Biochemist: The target is 50S ribosomal protein L14 from Pseudomonadota.

Target sequence: MIRMESCLSVIDNTGAKIVKCIKVLGGSRRKFAKVGDIIVASVQEVTPDSSVKKGAVVKVAIVSTKNRIPRFGGVFVRFDTNAAVIVSAQGAMVGTRVLKPISRLVKVDKVASRAMEVI

Starting antibody Fv, numbered sequentially along each chain: VH: QVQLVQSGAEVKKPGASVKVSCKVSGYTFTDYVIHWVRQAPGKGLEWMGGFNLKTGKAIYAQKFQGRVTMTEDTSTDTAYMELSSLRSEDTAVYYCATLPPNDIFYTKIDPWGQGTLVTVSS VL: QSVVTQPPSVSAAPGQKVTISCSGSSSSPKLPQVSWYQQLPGTAPKLLIYDSDERPSGIPDRFSGSKSGTSATLGITGLQTGDEADYYCGTYDFSGDRAVFGGGTKLTVL

Co-folded model of the target and the binder:
Amino acid sequence: MIRMESCLSVIDNTGAKIVKCIKVLGGSRRKFAKVGDIIVASVQEVTPDSSVKKGAVVKVAIVSTKNRIPRFGGVFVRFDTNAAVIVSAQGAMVGTRVLKPISRLVKVDKVASRAMEVI
Amino acid sequence: QVQLVQSGAEVKKPGASVKVSCKVSGYTFTDYVIHWVRQAPGKGLEWMGGFNLKTGKAIYAQKFQGRVTMTEDTSTDTAYMELSSLRSEDTAVYYCATLPPNDIFYTKIDPWGQGTLVTVSS
Amino acid sequence: QSVVTQPPSVSAAPGQKVTISCSGSSSSPKLPQVSWYQQLPGTAPKLLIYDSDERPSGIPDRFSGSKSGTSATLGITGLQTGDEADYYCGTYDFSGDRAVFGGGTKLTVL
């Protein structure tokens, strides 16, 4: 589960590396976010050549979490990290490439087509 | 290379409605958010709302909620802003402007239309 | 009320330097990235600076931007009489999910 102060790895190619959640969207009572949700975050780390600035405020979609996801036959699938991609005001992914596997629960525009692997 | 051309100036009576058009020329019309911003004579810029051309959804500034409607016509690549129940204080220049699809910070508002003067007088 | 605040006016002589501030309100946890617009009399606003410090093509390098903490600054060096205009900062209010403009700053070149 993602809450205020949770850190997520940015797995797109926008140049952001790490973001920290500063607001969970979707209502005044909402305290946590899950895979497929959009949150407001601040950029904590960037790549050396990034056009995205450290400290900048962005919207991101959560594309994986450390939480276990149940599957058929009592099997669980889980991701190694909390991961996100930066989204535009249109609600679509800004980056052109997703560098790590994502959950099939993610419904953000263009994310699945730009992912190498969906699980 | 995106250009926004707005409809001409209008004079309206109090209580009427006005519908301003904003024709977008350029590449993919549906990739943009169209912002509508007005400016009363001698005053600053006032955001009225934004329209997501991909989803067809609008977010209106609270001040205008219930009086403003933002729509589009994809067959003509034209966005519309309609303001109803006009008052004299609605006299302003109305701008459309675009937010590009790859803007991460939601602040790169460029280009702007030329503006449409709406005068509300008896 | 605006989420960001600008001084109502600034002035300086031709050839000199001026700065215009854009200050965030306490109702926002952080000032997001800003943009700056020049509005010459009778014209639409023109983008001068985006992403707080980037210039679009065609904007001279005597226009600069910066951001620190809850404040952003537009700097103009080598002032010309043609720089006399209104200047607006723009940002995004994530709490209200809306675009926000400062109140504007009138630059007079004396």

Structural biologist: Nothing here is measured in a lab; structures and outcomes alike are computed predictions.

Biochemist: The first trial pairs heavy-chain Y106Q with light-chain S95A. Y106, in CDR-H3, lies against target K59, S88 and A89 and hydrogen-bonds to the backbone of V87 and S88. S95, in CDR-L3, grazes target K23. What would you anticipate for binding?

Structural biologist: A large predicted decline, so the starting design remains the parent sequence. No reliable binding pose emerges. Losing the tyrosine's ring and hydrogen bonds may be costly in this loop, but the two substitutions aren't separated.

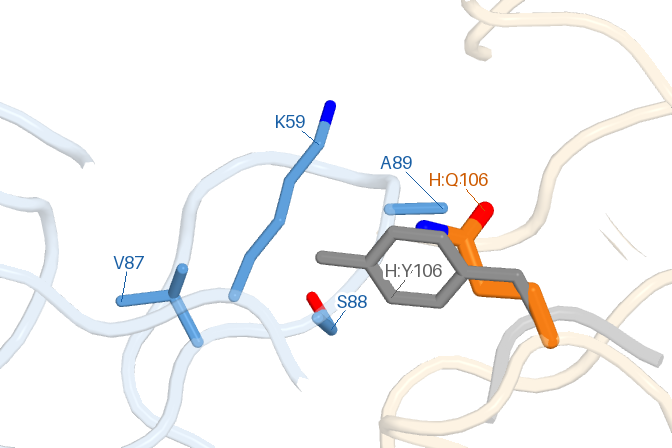
Heavy-chain Y106Q overlaid on the parent's pose near target K59, V87, S88 and A89, with the old side chain gray, the new one orange and target residues blue. Only one of the repeated predictions is pictured each time, with dashes for its possible hydrogen bonds; the description keeps to bonds found in a majority of the models.

Biochemist: Next come heavy-chain I104P, F105S and Y106Q. I104 touches target I86 and V94, F105 meets V52, A56 and V58, and Y106 sits as before. What is the expected outcome?

Structural biologist: Probably improved binding, and this becomes the parent sequence. P104 keeps target V94, S105 has no lasting contact, and Q106 touches A89 and hydrogen-bonds to Q90. Light-chain Q33 gains contact with target V57, and light-chain D51 gains a salt bridge to K53. Perhaps a slimmer, stiffer CDR-H3 lets the light chain settle in, with glutamine's effect depending on its neighbours.

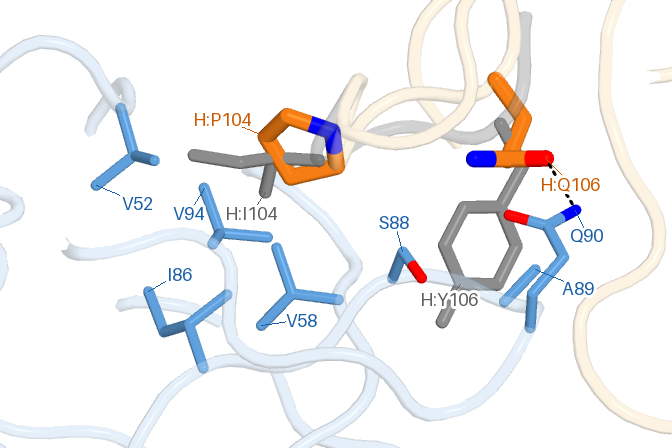
Heavy-chain Y106Q and I104P with target I86, S88, A89, Q90 and V94.

Biochemist: Light-chain Y92, in CDR-L3, rests against target A89. Can you predict how Y92F affects engagement?

Structural biologist: Probably stronger engagement, so it carries forward. The ring still meets A89, now without its hydroxyl, while light-chain Q33 loses its contact and backbone hydrogen bond with target V57. Those changes don't explain the gain.

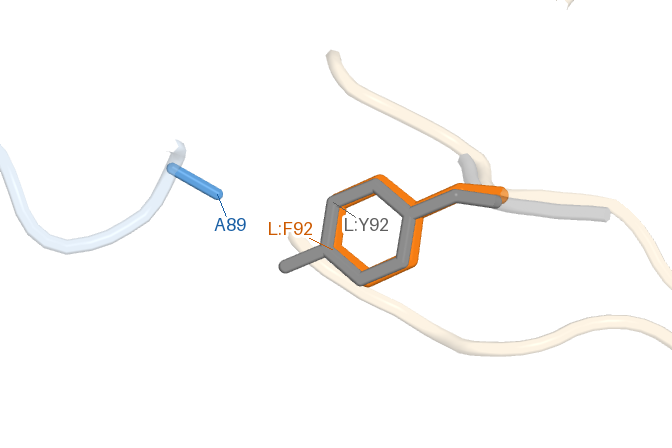
Light-chain Y92F beside target A89.

Biochemist: Suppose you try light-chain L31P, D53E and F94M. L31, in CDR-L1, brushes target V57; D53, in CDR-L2, forms a salt bridge with K53; and F94, in CDR-L3, covers V40, V57, V58 and K59. What would you anticipate?

Structural biologist: A steep decline in predicted binding, and the parent sequence stays. The complex can't be placed with confidence. Flexible methionine may cover that valine patch less well than a flat ring, though proline could also distort its loop, or the longer acid could be misplaced.

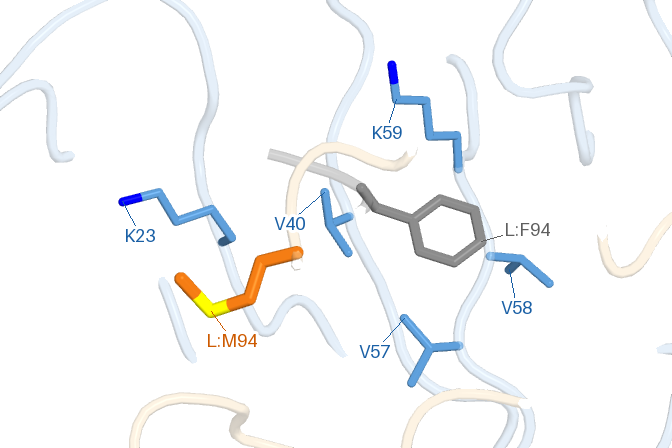
Light-chain F94M overlaid on the parent's pose near target V40, V57, V58 and K59.

Biochemist: Heavy-chain V33, in CDR-H1, leans on target Q90. What is the expected outcome of V33T?

Structural biologist: Probably diminished binding, so valine stays. Threonine only skims Q90. The two side chains are nearly the same shape, which suggests that a methyl suits this contact better than a hydroxyl.

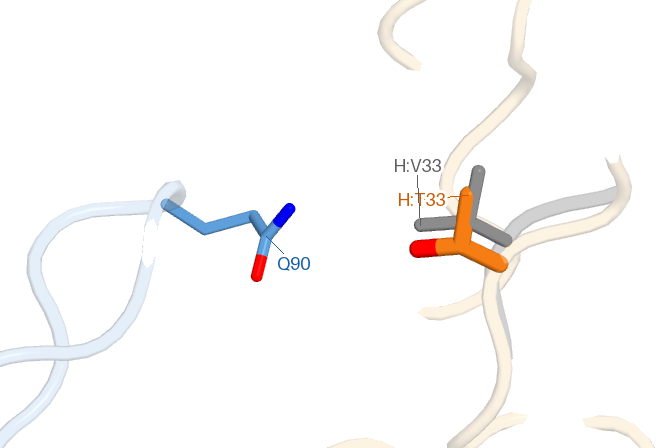
Heavy-chain V33T beside target Q90.

Biochemist: Now take heavy-chain P104L, S105N and Q106Y. P104 touches target V94, S105 has no stable partner, and Q106 contacts A89 and hydrogen-bonds to Q90. What do you predict for engagement?

Structural biologist: Probably much weaker engagement, and none is kept. L104 reaches target V52, I86 and V94, while N105 remains unpartnered. Y106 meets V58, S88 and A89 and hydrogen-bonds to the backbone of K59 and V87. But the pose moves, and light-chain K30 and P32 lose target S42 and V57, respectively. A bulkier CDR-H3 seems to gain its contacts at the light chain's expense.

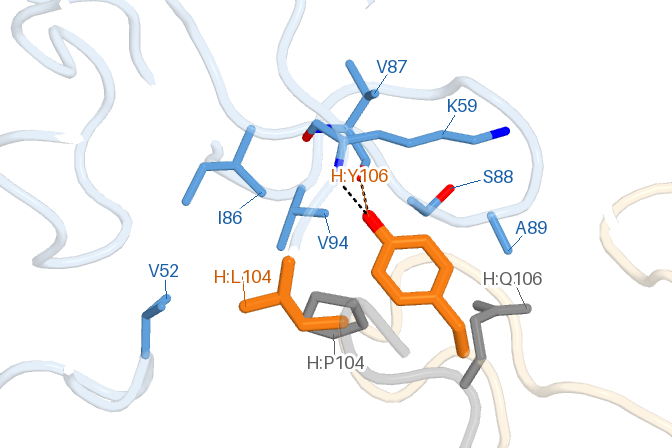
Heavy-chain Q106Y and P104L with target V52, K59, I86, V87, S88, A89 and V94.

Biochemist: What would you anticipate from heavy-chain P101R with light-chain D51N and D97I? P101, in CDR-H3, makes no consistent contact. D51, in CDR-L2, holds target K53 through packing, a salt bridge and a backbone hydrogen bond. D97, in CDR-L3, pairs with target K59.

Structural biologist: A large drop in predicted binding, leaving the parent sequence unchanged. There is no dependable pose. Removing two acids that face lysines while adding an arginine plausibly spoils the charge match, though replacing the proline could also reshape CDR-H3.

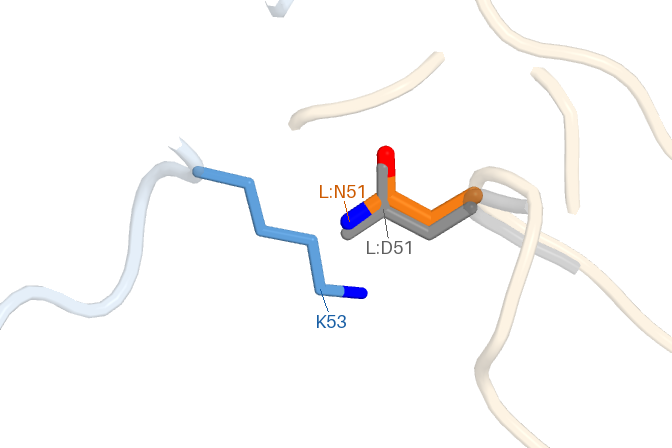
Light-chain D51N overlaid on the parent's pose beside target K53.

Biochemist: And the expected outcome of heavy-chain P101I with light-chain D51S? Again, the proline has no regular partner and the aspartate holds target K53.

Structural biologist: Probably greatly diminished binding, so neither is kept. I101 glances off target S88 and Q90, and S51 hardly reaches K53. Heavy-chain V33 loses its Q90 contact, Q106 its hydrogen bond to Q90, and P104 its V94 contact. The missing charge, an altered CDR-H3 shape or both could be responsible.

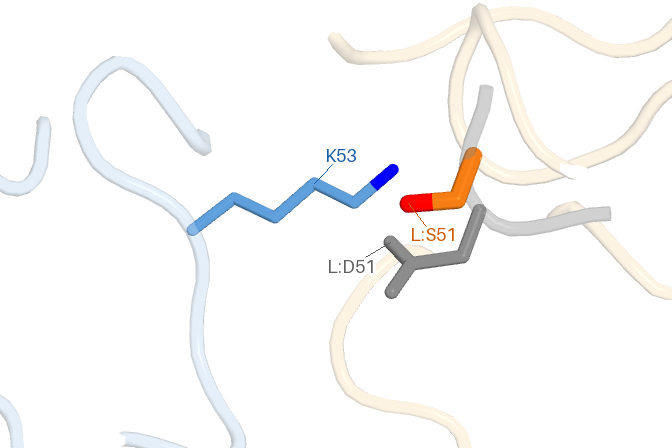
Light-chain D51S beside target K53.

Biochemist: Heavy-chain N102, in CDR-H3, lightly touches target A92, M93 and V94, while light-chain F94 covers V40, V57, V58 and K59. Can you predict the consequence of heavy-chain N102I with light-chain F94W?

Structural biologist: Probably far weaker engagement; the parent sequence stands. No convincing arrangement of the complex appears. Tryptophan may be too large for a spot that fits phenylalanine, or branched isoleucine may disturb CDR-H3.

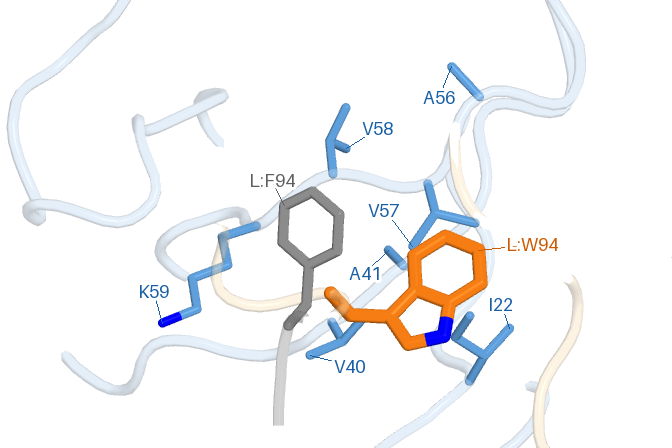
Light-chain F94W overlaid on the parent's pose near target V40, V57, V58 and K59.

Biochemist: Light-chain K30, in CDR-L1, lies against target S42, and light-chain F92 against A89. If you try K30Y and F92K, what would you anticipate?

Structural biologist: A sharp predicted decline, and both are dropped. The pose is too uncertain to read contacts from. Lysine would put a charge against a nonpolar alanine, and tyrosine might crowd target S42, but either explanation is an inference.

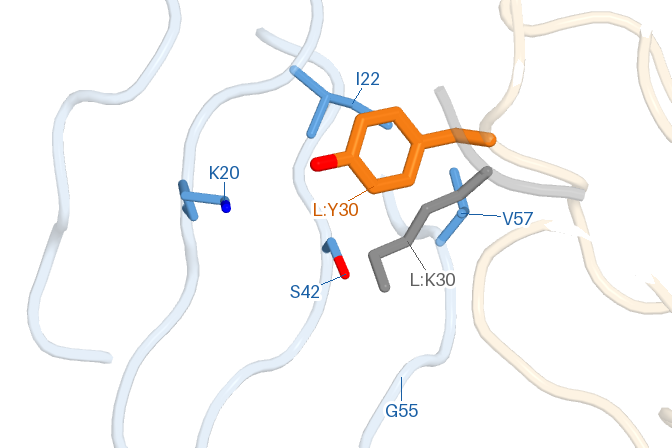
Light-chain K30Y near target K20, I22, S42, G55 and V57.

Biochemist: What is the expected outcome of light-chain D51A, F94Q and D97Q? The aspartates pair with target K53 and K59, respectively, and F94 spans the valine patch and K59.

Structural biologist: Probably much poorer binding, so the parent sequence holds. No trustworthy pose is found. Both acids go, and a polar amide replaces the ring over the valines, so charge pairing and hydrophobic contact likely suffer together.

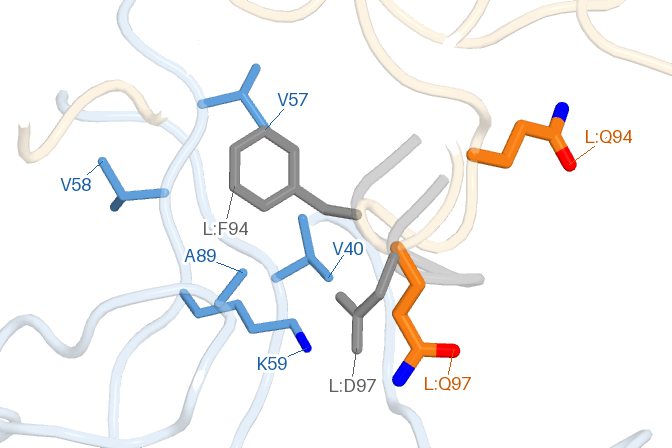
Light-chain F94Q and D97Q overlaid on the parent's pose near target V40, V57, V58 and K59.

Biochemist: Heavy-chain N52, in CDR-H2, just reaches target Q90, and light-chain S95 grazes K23 and L25. What do you predict for heavy-chain N52V with light-chain S95A?

Structural biologist: Probably stronger engagement, making this the parent sequence. V52 still only brushes Q90, while A95 now sits against K23. Alanine's methyl may suit the lysine's hydrocarbon stem, but the credit belongs to the pair. S95A was also in the first trial, so its setting or partner substitution seems to matter.

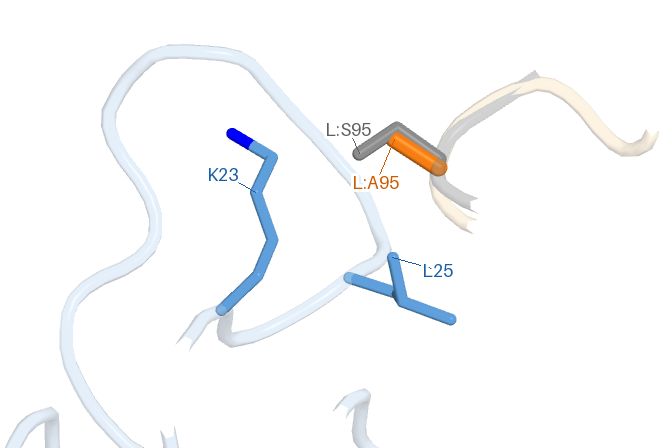
Light-chain S95A with target K23 and L25.

Biochemist: Light-chain F92 still rests on target A89. What would you anticipate from the reversal, F92Y?

Structural biologist: Essentially no change in predicted binding, so phenylalanine stays. Tyrosine makes the same A89 contact. Either ring appears acceptable here, and the contacts don't reveal why phenylalanine had the advantage earlier.

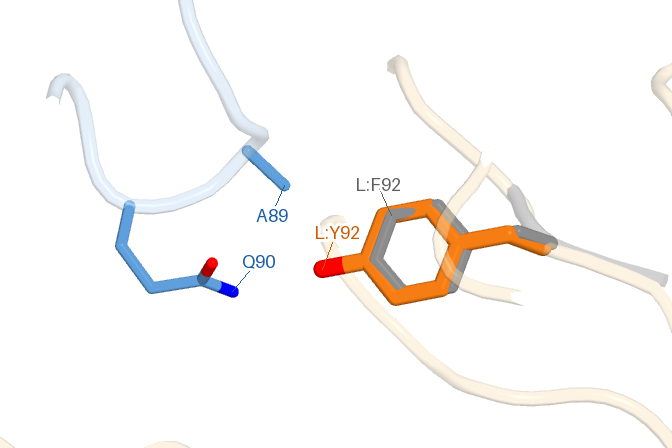
Light-chain F92Y near target A89 and Q90.

Biochemist: What is the expected outcome of light-chain P29G, F92Y and R98A? F92 touches target A89, while P29 in CDR-L1 and R98 in CDR-L3 have no persistent contacts.

Structural biologist: Probably unchanged binding, and the parent sequence is retained. Y92 keeps A89, G29 and A98 stay unengaged, and light-chain S28 picks up target I22 with no evident benefit. Positions 29 and 98 probably contribute little directly.

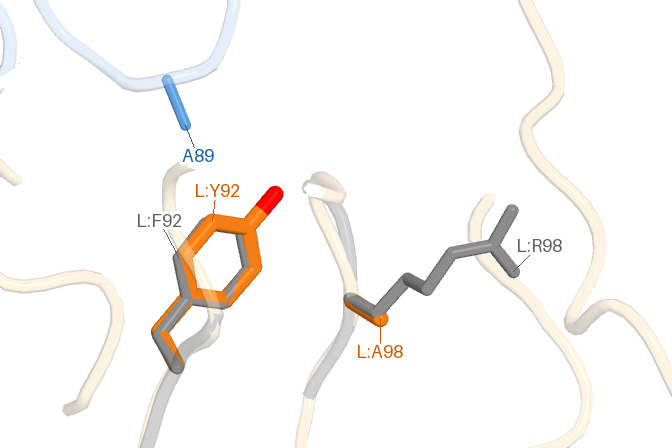
Light-chain F92Y and R98A, with target A89.

Biochemist: Can you predict the consequence of light-chain S28F, P29G and F92Y? In the parent sequence, S28 and P29 have no steady hold on the target, and F92 meets A89.

Structural biologist: Probably no change in engagement, so these aren't adopted. Y92 touches A89, and neither F28 nor G29 finds a lasting partner. An added ring presumably offers little without a surface to lie against.

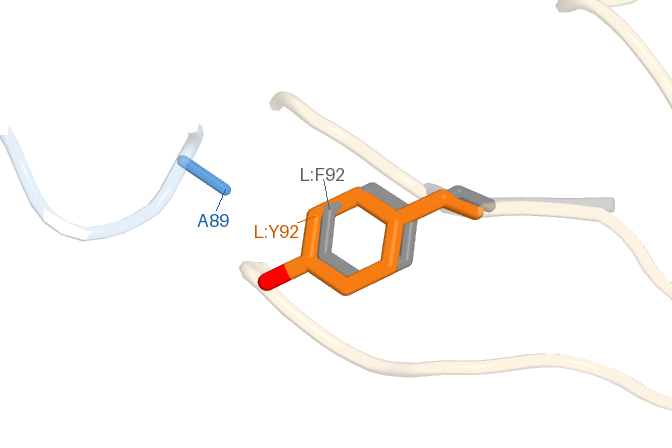
Light-chain F92Y next to target A89.

Biochemist: Which design comes out best overall?

Structural biologist: The one with heavy-chain N52V, I104P, F105S and Y106Q plus light-chain Y92F and S95A. It has a confidently modelled interface and is predicted to bind far better than the start.

Its sequence: VH: QVQLVQSGAEVKKPGASVKVSCKVSGYTFTDYVIHWVRQAPGKGLEWMGGFVLKTGKAIYAQKFQGRVTMTEDTSTDTAYMELSSLRSEDTAVYYCATLPPNDPSQTKIDPWGQGTLVTVSS VL: QSVVTQPPSVSAAPGQKVTISCSGSSSSPKLPQVSWYQQLPGTAPKLLIYDSDERPSGIPDRFSGSKSGTSATLGITGLQTGDEADYYCGTFDFAGDRAVFGGGTKLTVL

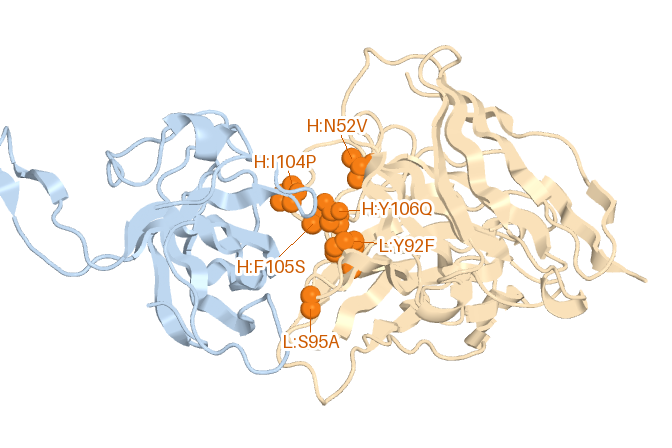
The whole final complex, with the target pale blue, the binder pale orange and side chains that differ from the start as orange spheres.

Biochemist: So what does this target want from a binder?

Structural biologist: The predictions favor acids facing its lysines: light-chain D51, D53 and E54 around target K53, and light-chain D97 at K59. They favor light-chain F94 over target V40, V57 and V58, and phenylalanine or tyrosine at light-chain 92 against A89. Light-chain K30, P32, Q33 and A95 add contacts with target S42, V57, A56 and K23, respectively.

On the heavy chain, they favor nonpolar V33 against target Q90 and a compact CDR-H3, with P104 on target V52 and V94, a small S105, and Q106 hydrogen-bonding to Q90.

They argue against threonine at heavy-chain 33 and renewed bulk at heavy-chain 104 to 106. Neutralizing light-chain D51 or D97, replacing light-chain F94 or heavy-chain P101, and putting lysine at light-chain 92 also look unfavorable, although each was tried only alongside other substitutions.